# Single changes to a minibinder against a nuclear transport factor 2 family protein

The target is a nuclear transport factor 2 family protein from Actinomycetota.

Target sequence: MSSTVHDDRVAIVDLTIAYCWAIDERNWPALHNIFVPHATAELGNGTESGVDAIVTRISGVLNPLDSSQHLVTNHQVLVEGDRATSRCYLHAQHVRRAADGGRNYIVAGRYEDDLVRTPTGWRISHRRLVVMWTDGNPRVVRGG

Starting binder sequence: ENLLLAEIEYYFDEYEKLDRAGKAPRNMAESFLNYLKSQIETLRRESPEVSEETIRELEERLERNRRRLRKRPKGDDEKSKKRKKGNLYV

Predicted complex (target, then binder):
């Protein structure tokens, strides 16, 4: 089956959605099918290098929560051969009922992704999270 | 062709290029080689059409790359520092 630019755009959008389901369901092994093993990620204060470091960082934030909901929208995808870029808005709700000061914390921003085509499909090679605004109680994700 | 084998070979090639260029920091290199180990195990388990000789060659390639990583100067990974939890977004 030949791949078209339209098929590639759909696959890349689906990959970013699969990320959201994987982390919200704490399905950490699925991230190895979303990121290349050599991926890097800027998720705040610094860069994670390698998919295992990325998984450790994300799971450390999300595992203590009662729930999370990462929503992605407004995708812009550019495919250039075996490489692509994607950016989308992120709206991420975090709930920890025991948090001192309130149970809710919202992070809103963008994912800016570099992607590569592998023999088994598109994968993220670099992710940059750009935080645009937050609301609620940051202790939900920080502890306390 | 076996897609999992093709992907394993793709990632070996990518890793070796990065390693030779000095562009595979220890955390990245460990993630790469751990992923390759897991995928070789899956290939052995799920792809009976792939010969034992091919599997053994992949395992030897993995071990050669692990040996190269173990022989690196320790200074390569001394810049790694724990991050403060306060700025943990995902």
């Amino acid at each position: 089956m030949s791949s078209t630019v339209h098929d590639d755009r759909v696959a890349i959008v689906d990959l970013t959605i699969a990320y959201c389901w994987a982390i919200d369901e704490r399905n950490w092994p699925a991230l190895h099918n979303i990121f290349v093993p050599h991926a890097t990620a800027e998720l705040g204060n610094g860069t994670e290098s390698g998919v295992d470091a990325i998984v450790t960082r994300i799971s450390g934030v999300l595992n203590p929560l009662d729930s999370s909901q990462h929503l992605v929208t407004n995708h812009q995808v550019l495919v250039e051969g075996d490489r692509a870029t994607s950016r989308c808005y992120l709206h991420a709700q975090h709930v920890r009922r025991a948090a001192d000061g309130g149970r809710n914390y919202i992070v809103a921003g963008r994912y800016e992704d570099d992607l590569v085509r592998t023999p088994t499909g598109w994968r993220i090679s670099h992710r940059r999270l750009v935080v645009m605004w937050t609301d609620g109680n940051p202790r939900v994700v920080r502890g306390g | 062709e076996n897609l999992l084998l093709a992907e394993i070979e793709y990632y070996f090639d990518e890793y070796e290029k990065l390693d030779r260029a000095g562009k595979a920091p220890r955390n990245m290199a460990e993630s790469f080689l751990n992923y390759l180990k897991s995928q070789i195990e899956t290939l052995r388990r799920e792809s009976p059409e792939v010969s034992e000789e091919t599997i053994r060659e992949l395992e030897e390639r993995l071990e050669r790359n692990r040996r190269r990583l173990r022989k690196r100067p320790k200074g390569d990974d001394e810049k790694s520092k724990k991050r403060k939890k306060g700025n943990l977004y995902v």

All structures and effects come from computing and comparing models of the complex, and none is measured.

## Leu3Phe

Leu3, in the binder's first helix, only grazes target Pro119 and Thr120. As a variant of the starting design, Leu3Phe is predicted to be a weaker binder and is dropped. The ring makes the same marginal contacts, so they do not explain the loss.

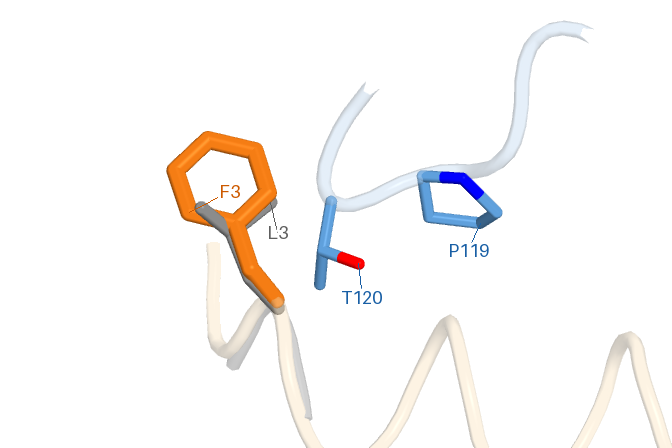
Leu3Phe, with the old side chain in gray, the new one in orange, and target Pro119 and Thr120 in blue. Each close-up shows one of several predicted models, with close polar atoms joined by dashes; the description keeps to bonds found in a majority of the models.

## Gly86Glu

Gly86, in the binder's C-terminal loop, brushes target Arg142. Per the model, Gly86Glu probably does not alter affinity, and glycine stays. Glu86 forms a backbone hydrogen bond to target Asn45, but its charge finds no steady partner, which may limit any benefit.

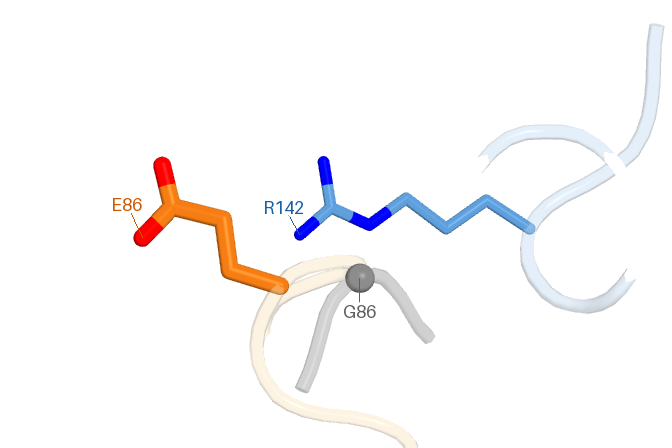
Gly86Glu beside target Arg142.

## Val90Ala

Val90, the binder's last residue, lies against target Ile58, Val61 and Leu62, while its backbone hydrogen-bonds to target Tyr19 and Tyr111. For the Val90Ala variant, predicted binding probably persists unchanged, so valine remains. Alanine loses Val61 but keeps the other contacts, suggesting that the backbone bonds matter more than side-chain size.

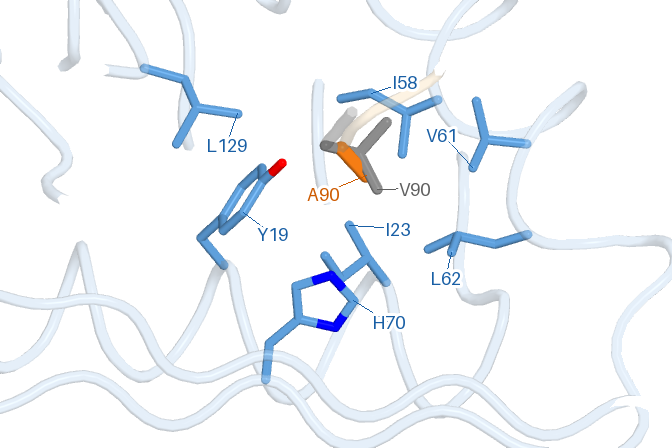
Val90Ala among target Tyr19, Ile58, Val61 and Leu62.

## Phe32Trp

Phe32, in the binder's second helix, rests on target Pro37 and His38. Modelled binding strength for Phe32Trp seems lower than for the starting design, and the change is discarded. Tryptophan touches the same residues, but binder Ser31 loses contact with target Gly50, perhaps because the larger ring shifts the helix.

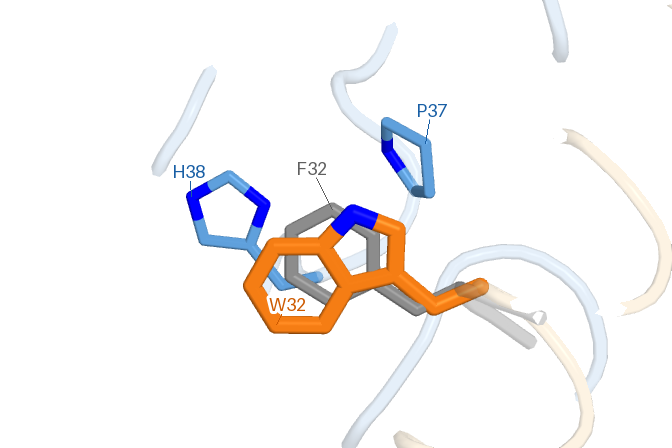
Phe32Trp against target Pro37 and His38.

## Tyr11Arg

Tyr11, in the binder's first helix, covers target loop residues Val36, Pro37 and His38. In the prediction, it seems that Tyr11Arg binds far less strongly than the starting design, so tyrosine stays. The variant cannot be placed reliably on the target, leaving its contacts unknown. A flexible, charged side chain is plausibly a poor substitute for a ring over valine and proline.

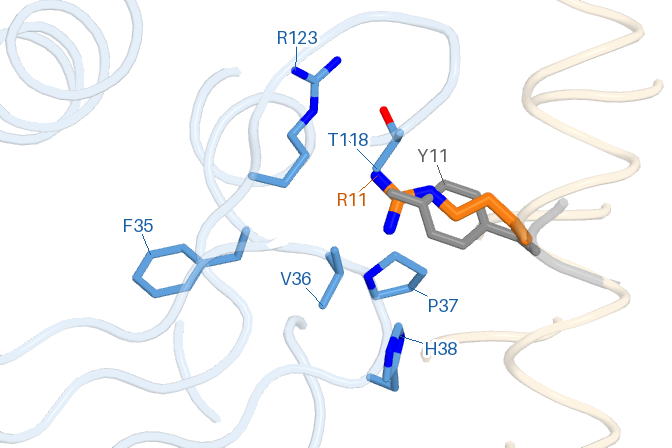
Tyr11Arg laid onto the earlier design's pose, near target Val36, Pro37 and His38.

## Asn87Gln

Binder loop residue Asn87 makes a backbone hydrogen bond to target Arg57. Asn87Gln is predicted to be as effective a binder as the starting design and is not adopted. Glutamine loses the bond and only skims target Asn45, Arg57 and Arg142, implying that the bond contributes little.

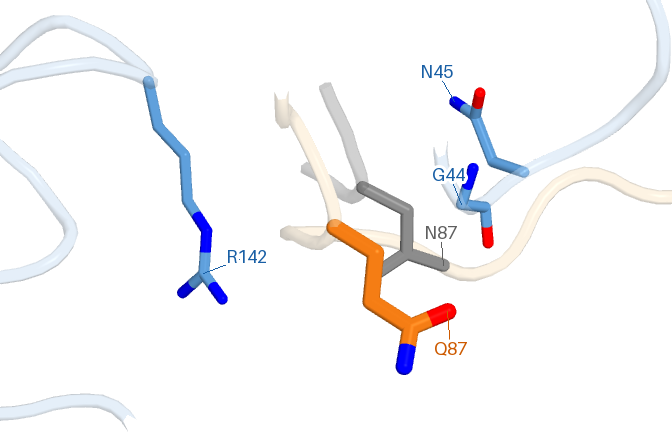
Asn87Gln near target Gly44, Asn45 and Arg142.

## Glu7Ser

Glu7, in the binder's first helix, contacts target Pro119 and Thr120 and hydrogen-bonds to the threonine's side chain and backbone. Per the model, Glu7Ser probably leaves affinity unaltered, and glutamate remains. Serine hardly reaches either residue. Losing the bonds may be offset by no longer having to strip water from a charged group.

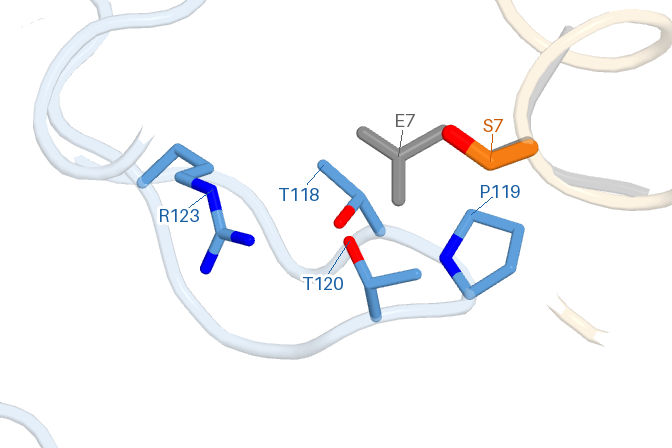
Glu7Ser beside target Pro119 and Thr120.

## Leu88Ile

Binder loop residue Leu88 leans on Val61 in a target helix. For Leu88Ile, computed binding probably stays the same, so leucine is retained. Isoleucine contacts target Leu43 and Arg57 instead, while binder Tyr35 loses contact with target His32. The binder loop may be flexible enough to find comparable packing nearby.

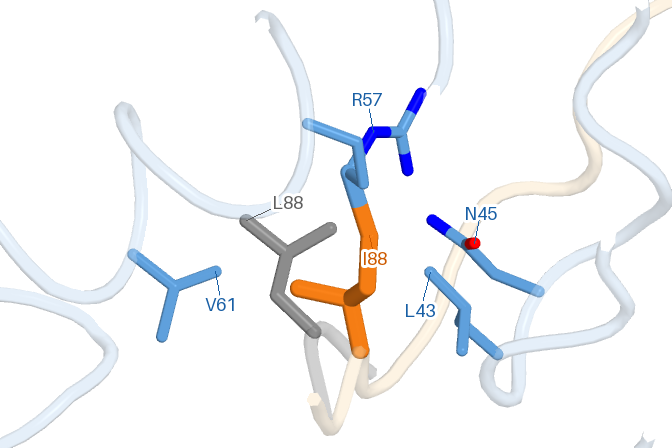
Leu88Ile among target Leu43, Arg57 and Val61.

## Tyr10Phe

Tyr10, in the binder's first helix, sits against target loop residues Thr118 and Pro119. Predicted binding strength for Tyr10Phe seems higher than for the starting design, making this the best design so far.

Phenylalanine keeps the same partners. Elsewhere, binder Glu14 gains contact with target His38, while binder Ser31 loses its contact with target Gly50 and its hydrogen bond to the backbone of target Asp52. The ring apparently supplies the useful packing, and removing the hydroxyl may make it easier to bury or let the helices settle differently.

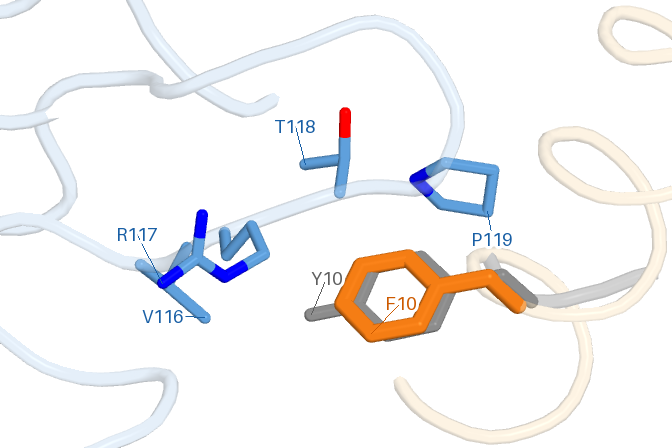
Tyr10Phe against target Thr118 and Pro119.

## Glu7Ile

With Phe10 in place, binder Glu7 touches target Pro119 and Thr120 and hydrogen-bonds to the Thr120 side chain. It seems from the model that Glu7Ile binds far less strongly than the best design so far, and it is dropped. Isoleucine keeps the packing but cannot form the bond. Unlike the small, polar serine, it may shield the target's polar groups from water without offering them a partner.

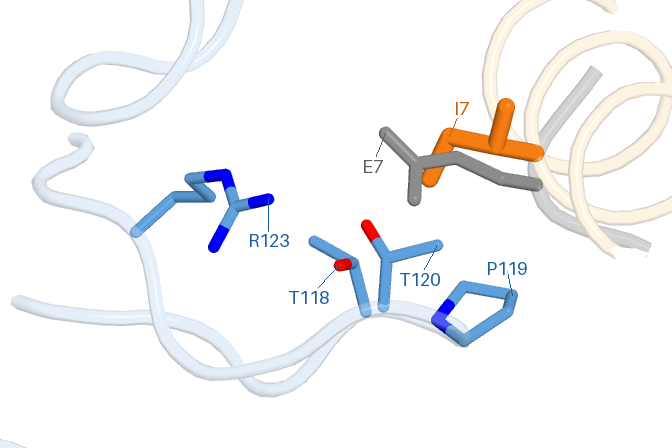
Glu7Ile near target Thr118, Pro119 and Thr120.

## Glu7Tyr

This change puts an aromatic ring in place of binder Glu7, which contacts target Pro119 and bonds to Thr120. As a variant of the best design so far, Glu7Tyr is predicted to be a much weaker binder and is set aside. No dependable binding arrangement emerges. Tyrosine can hydrogen-bond, but its rigid ring is perhaps too bulky for this site.

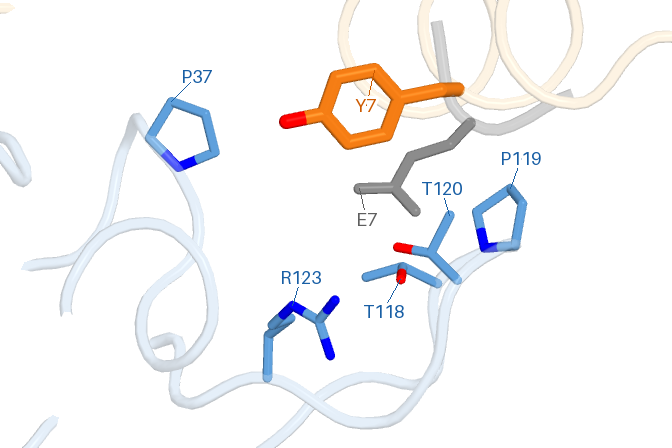
Glu7Tyr with target Pro37, Thr118, Pro119, Thr120 and Arg123.

## Phe10Trp

Binder Phe10 rests on target Thr118 and Pro119. Per the model, Phe10Trp probably lowers affinity, so phenylalanine stays. Tryptophan has the same partners, and contacts alone do not explain the difference. Taken with the tyrosine result, it suggests a preference for a compact, wholly nonpolar ring.

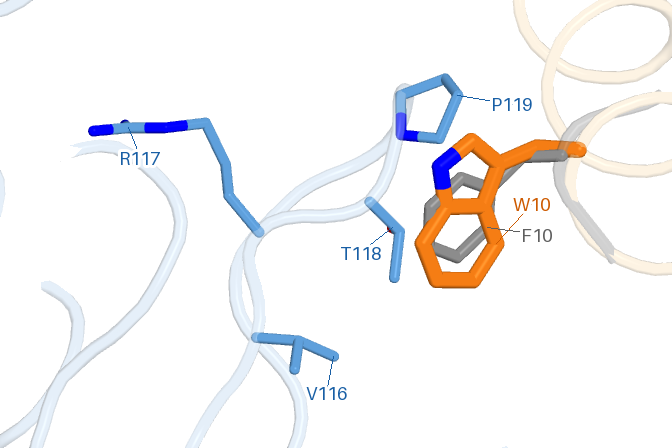
Phe10Trp against target Thr118 and Pro119.

## Val90Tyr

Binder Val90 contacts target Ile58, Val61 and Leu62, with backbone bonds to target Tyr19 and Tyr111. For Val90Tyr, modelled binding probably holds steady, and valine remains. Tyrosine keeps the bonds but packs only against Val61, and binder Leu88 loses a contact with target Val141. As with alanine, the preserved backbone bonds may account for the tolerance.

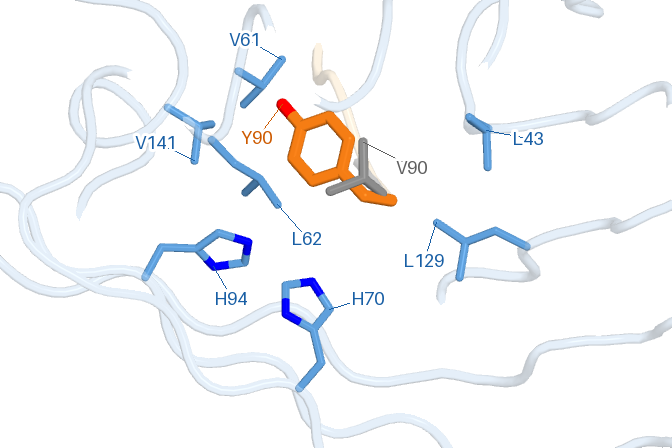
Val90Tyr among target Val61, Leu62 and Val141.

## Glu7Gln

Here a neutral amide replaces the carboxylate of binder Glu7, which touches target Pro119 and hydrogen-bonds to Thr120. Computed binding strength for Glu7Gln seems higher than for the best design so far, and the change is carried forward with Tyr10Phe.

Glutamine hydrogen-bonds to target Thr118 and to both the side chain and backbone of Thr120, and now packs against Thr120 alone. Its amide can donate as well as accept hydrogen bonds. It likely suits this loop because it has the reach that serine lacks, without glutamate's charge or the nonpolar bulk of isoleucine and tyrosine.

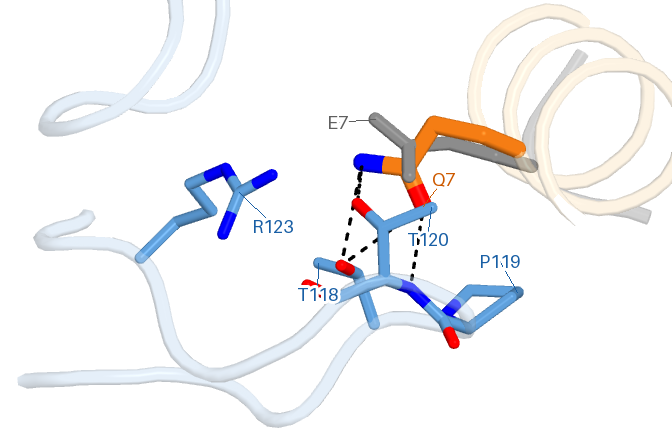
Glu7Gln beside target Thr118, Pro119 and Thr120.

## Lys81Arg

Binder loop residue Lys81 has no lasting contact with the target. In the model, it seems that Lys81Arg binds about as strongly as the best design so far, so lysine stays. Arginine also finds no stable partner, which probably explains the result. Binder Lys84 loses its backbone bond to target Asn45, and binder Leu88 leaves target Val141 and Arg142, at no apparent cost.

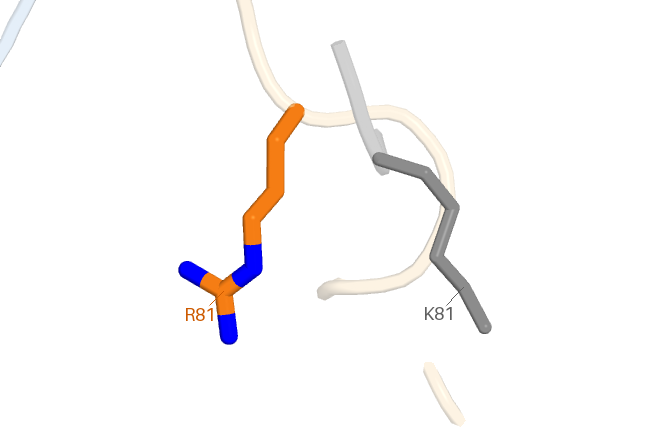
Lys81Arg, with no target residue close enough to be drawn.

## Asn87Leu

Binder Asn87 hydrogen-bonds through its backbone to target Arg57. As a variant of the best design so far, Asn87Leu is expected to be an equally effective binder and is not adopted. Leucine makes only glancing contact with target Asn45 and Arg57. As with glutamine here, the lost bond appears dispensable.

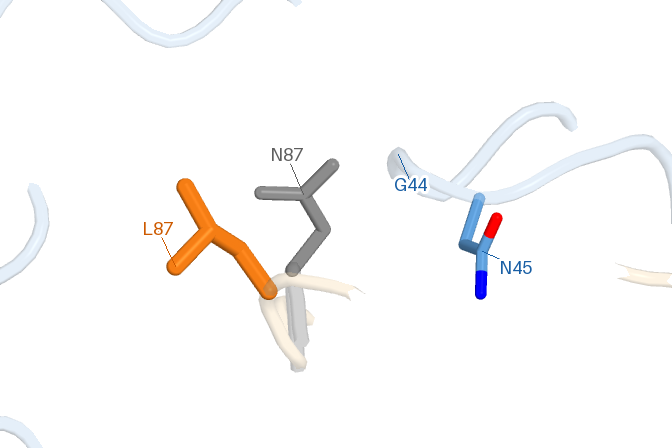
Asn87Leu near target Gly44 and Asn45.

## Glu7Gln+Tyr10Phe

The best design overall carries Glu7Gln+Tyr10Phe. It is predicted to bind far better than the starting design, with a confidently modelled interface.

Final binder sequence: ENLLLAQIEFYFDEYEKLDRAGKAPRNMAESFLNYLKSQIETLRRESPEVSEETIRELEERLERNRRRLRKRPKGDDEKSKKRKKGNLYV

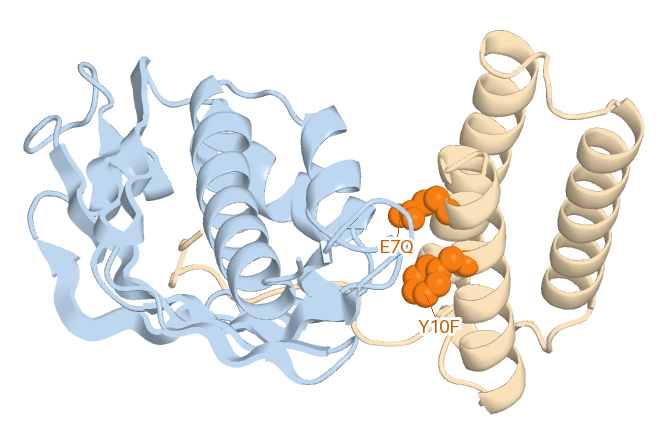
The final complex, with the target in pale blue, the binder in pale orange, and binder side chains Gln7 and Phe10 as orange spheres.

## What the predictions favor

The predictions favor a binder whose helices fit closely against two target loops. At target Thr118 to Thr120, they prefer a neutral hydrogen-bonding glutamine at binder position 7, and phenylalanine over tyrosine or tryptophan at position 10. At target Val36 to His38, they favor keeping the aromatic rings of binder Tyr11 and Phe32.

The binder's C-terminal loop is more tolerant, with no tested change at positions 81, 86, 87, 88 or 90 clearly shifting predicted binding. The backbone bonds from position 90 to target Tyr19 and Tyr111 survive both substitutions there and seem worth preserving. Binder Tyr89 lies on target Val107, Leu129 and Val131, but its contribution is untested.

The predictions weigh most heavily against isoleucine or tyrosine at binder position 7 and arginine at position 11. They also disfavor phenylalanine at position 3 and tryptophan at positions 10 and 32, where added bulk reaches no new target residue.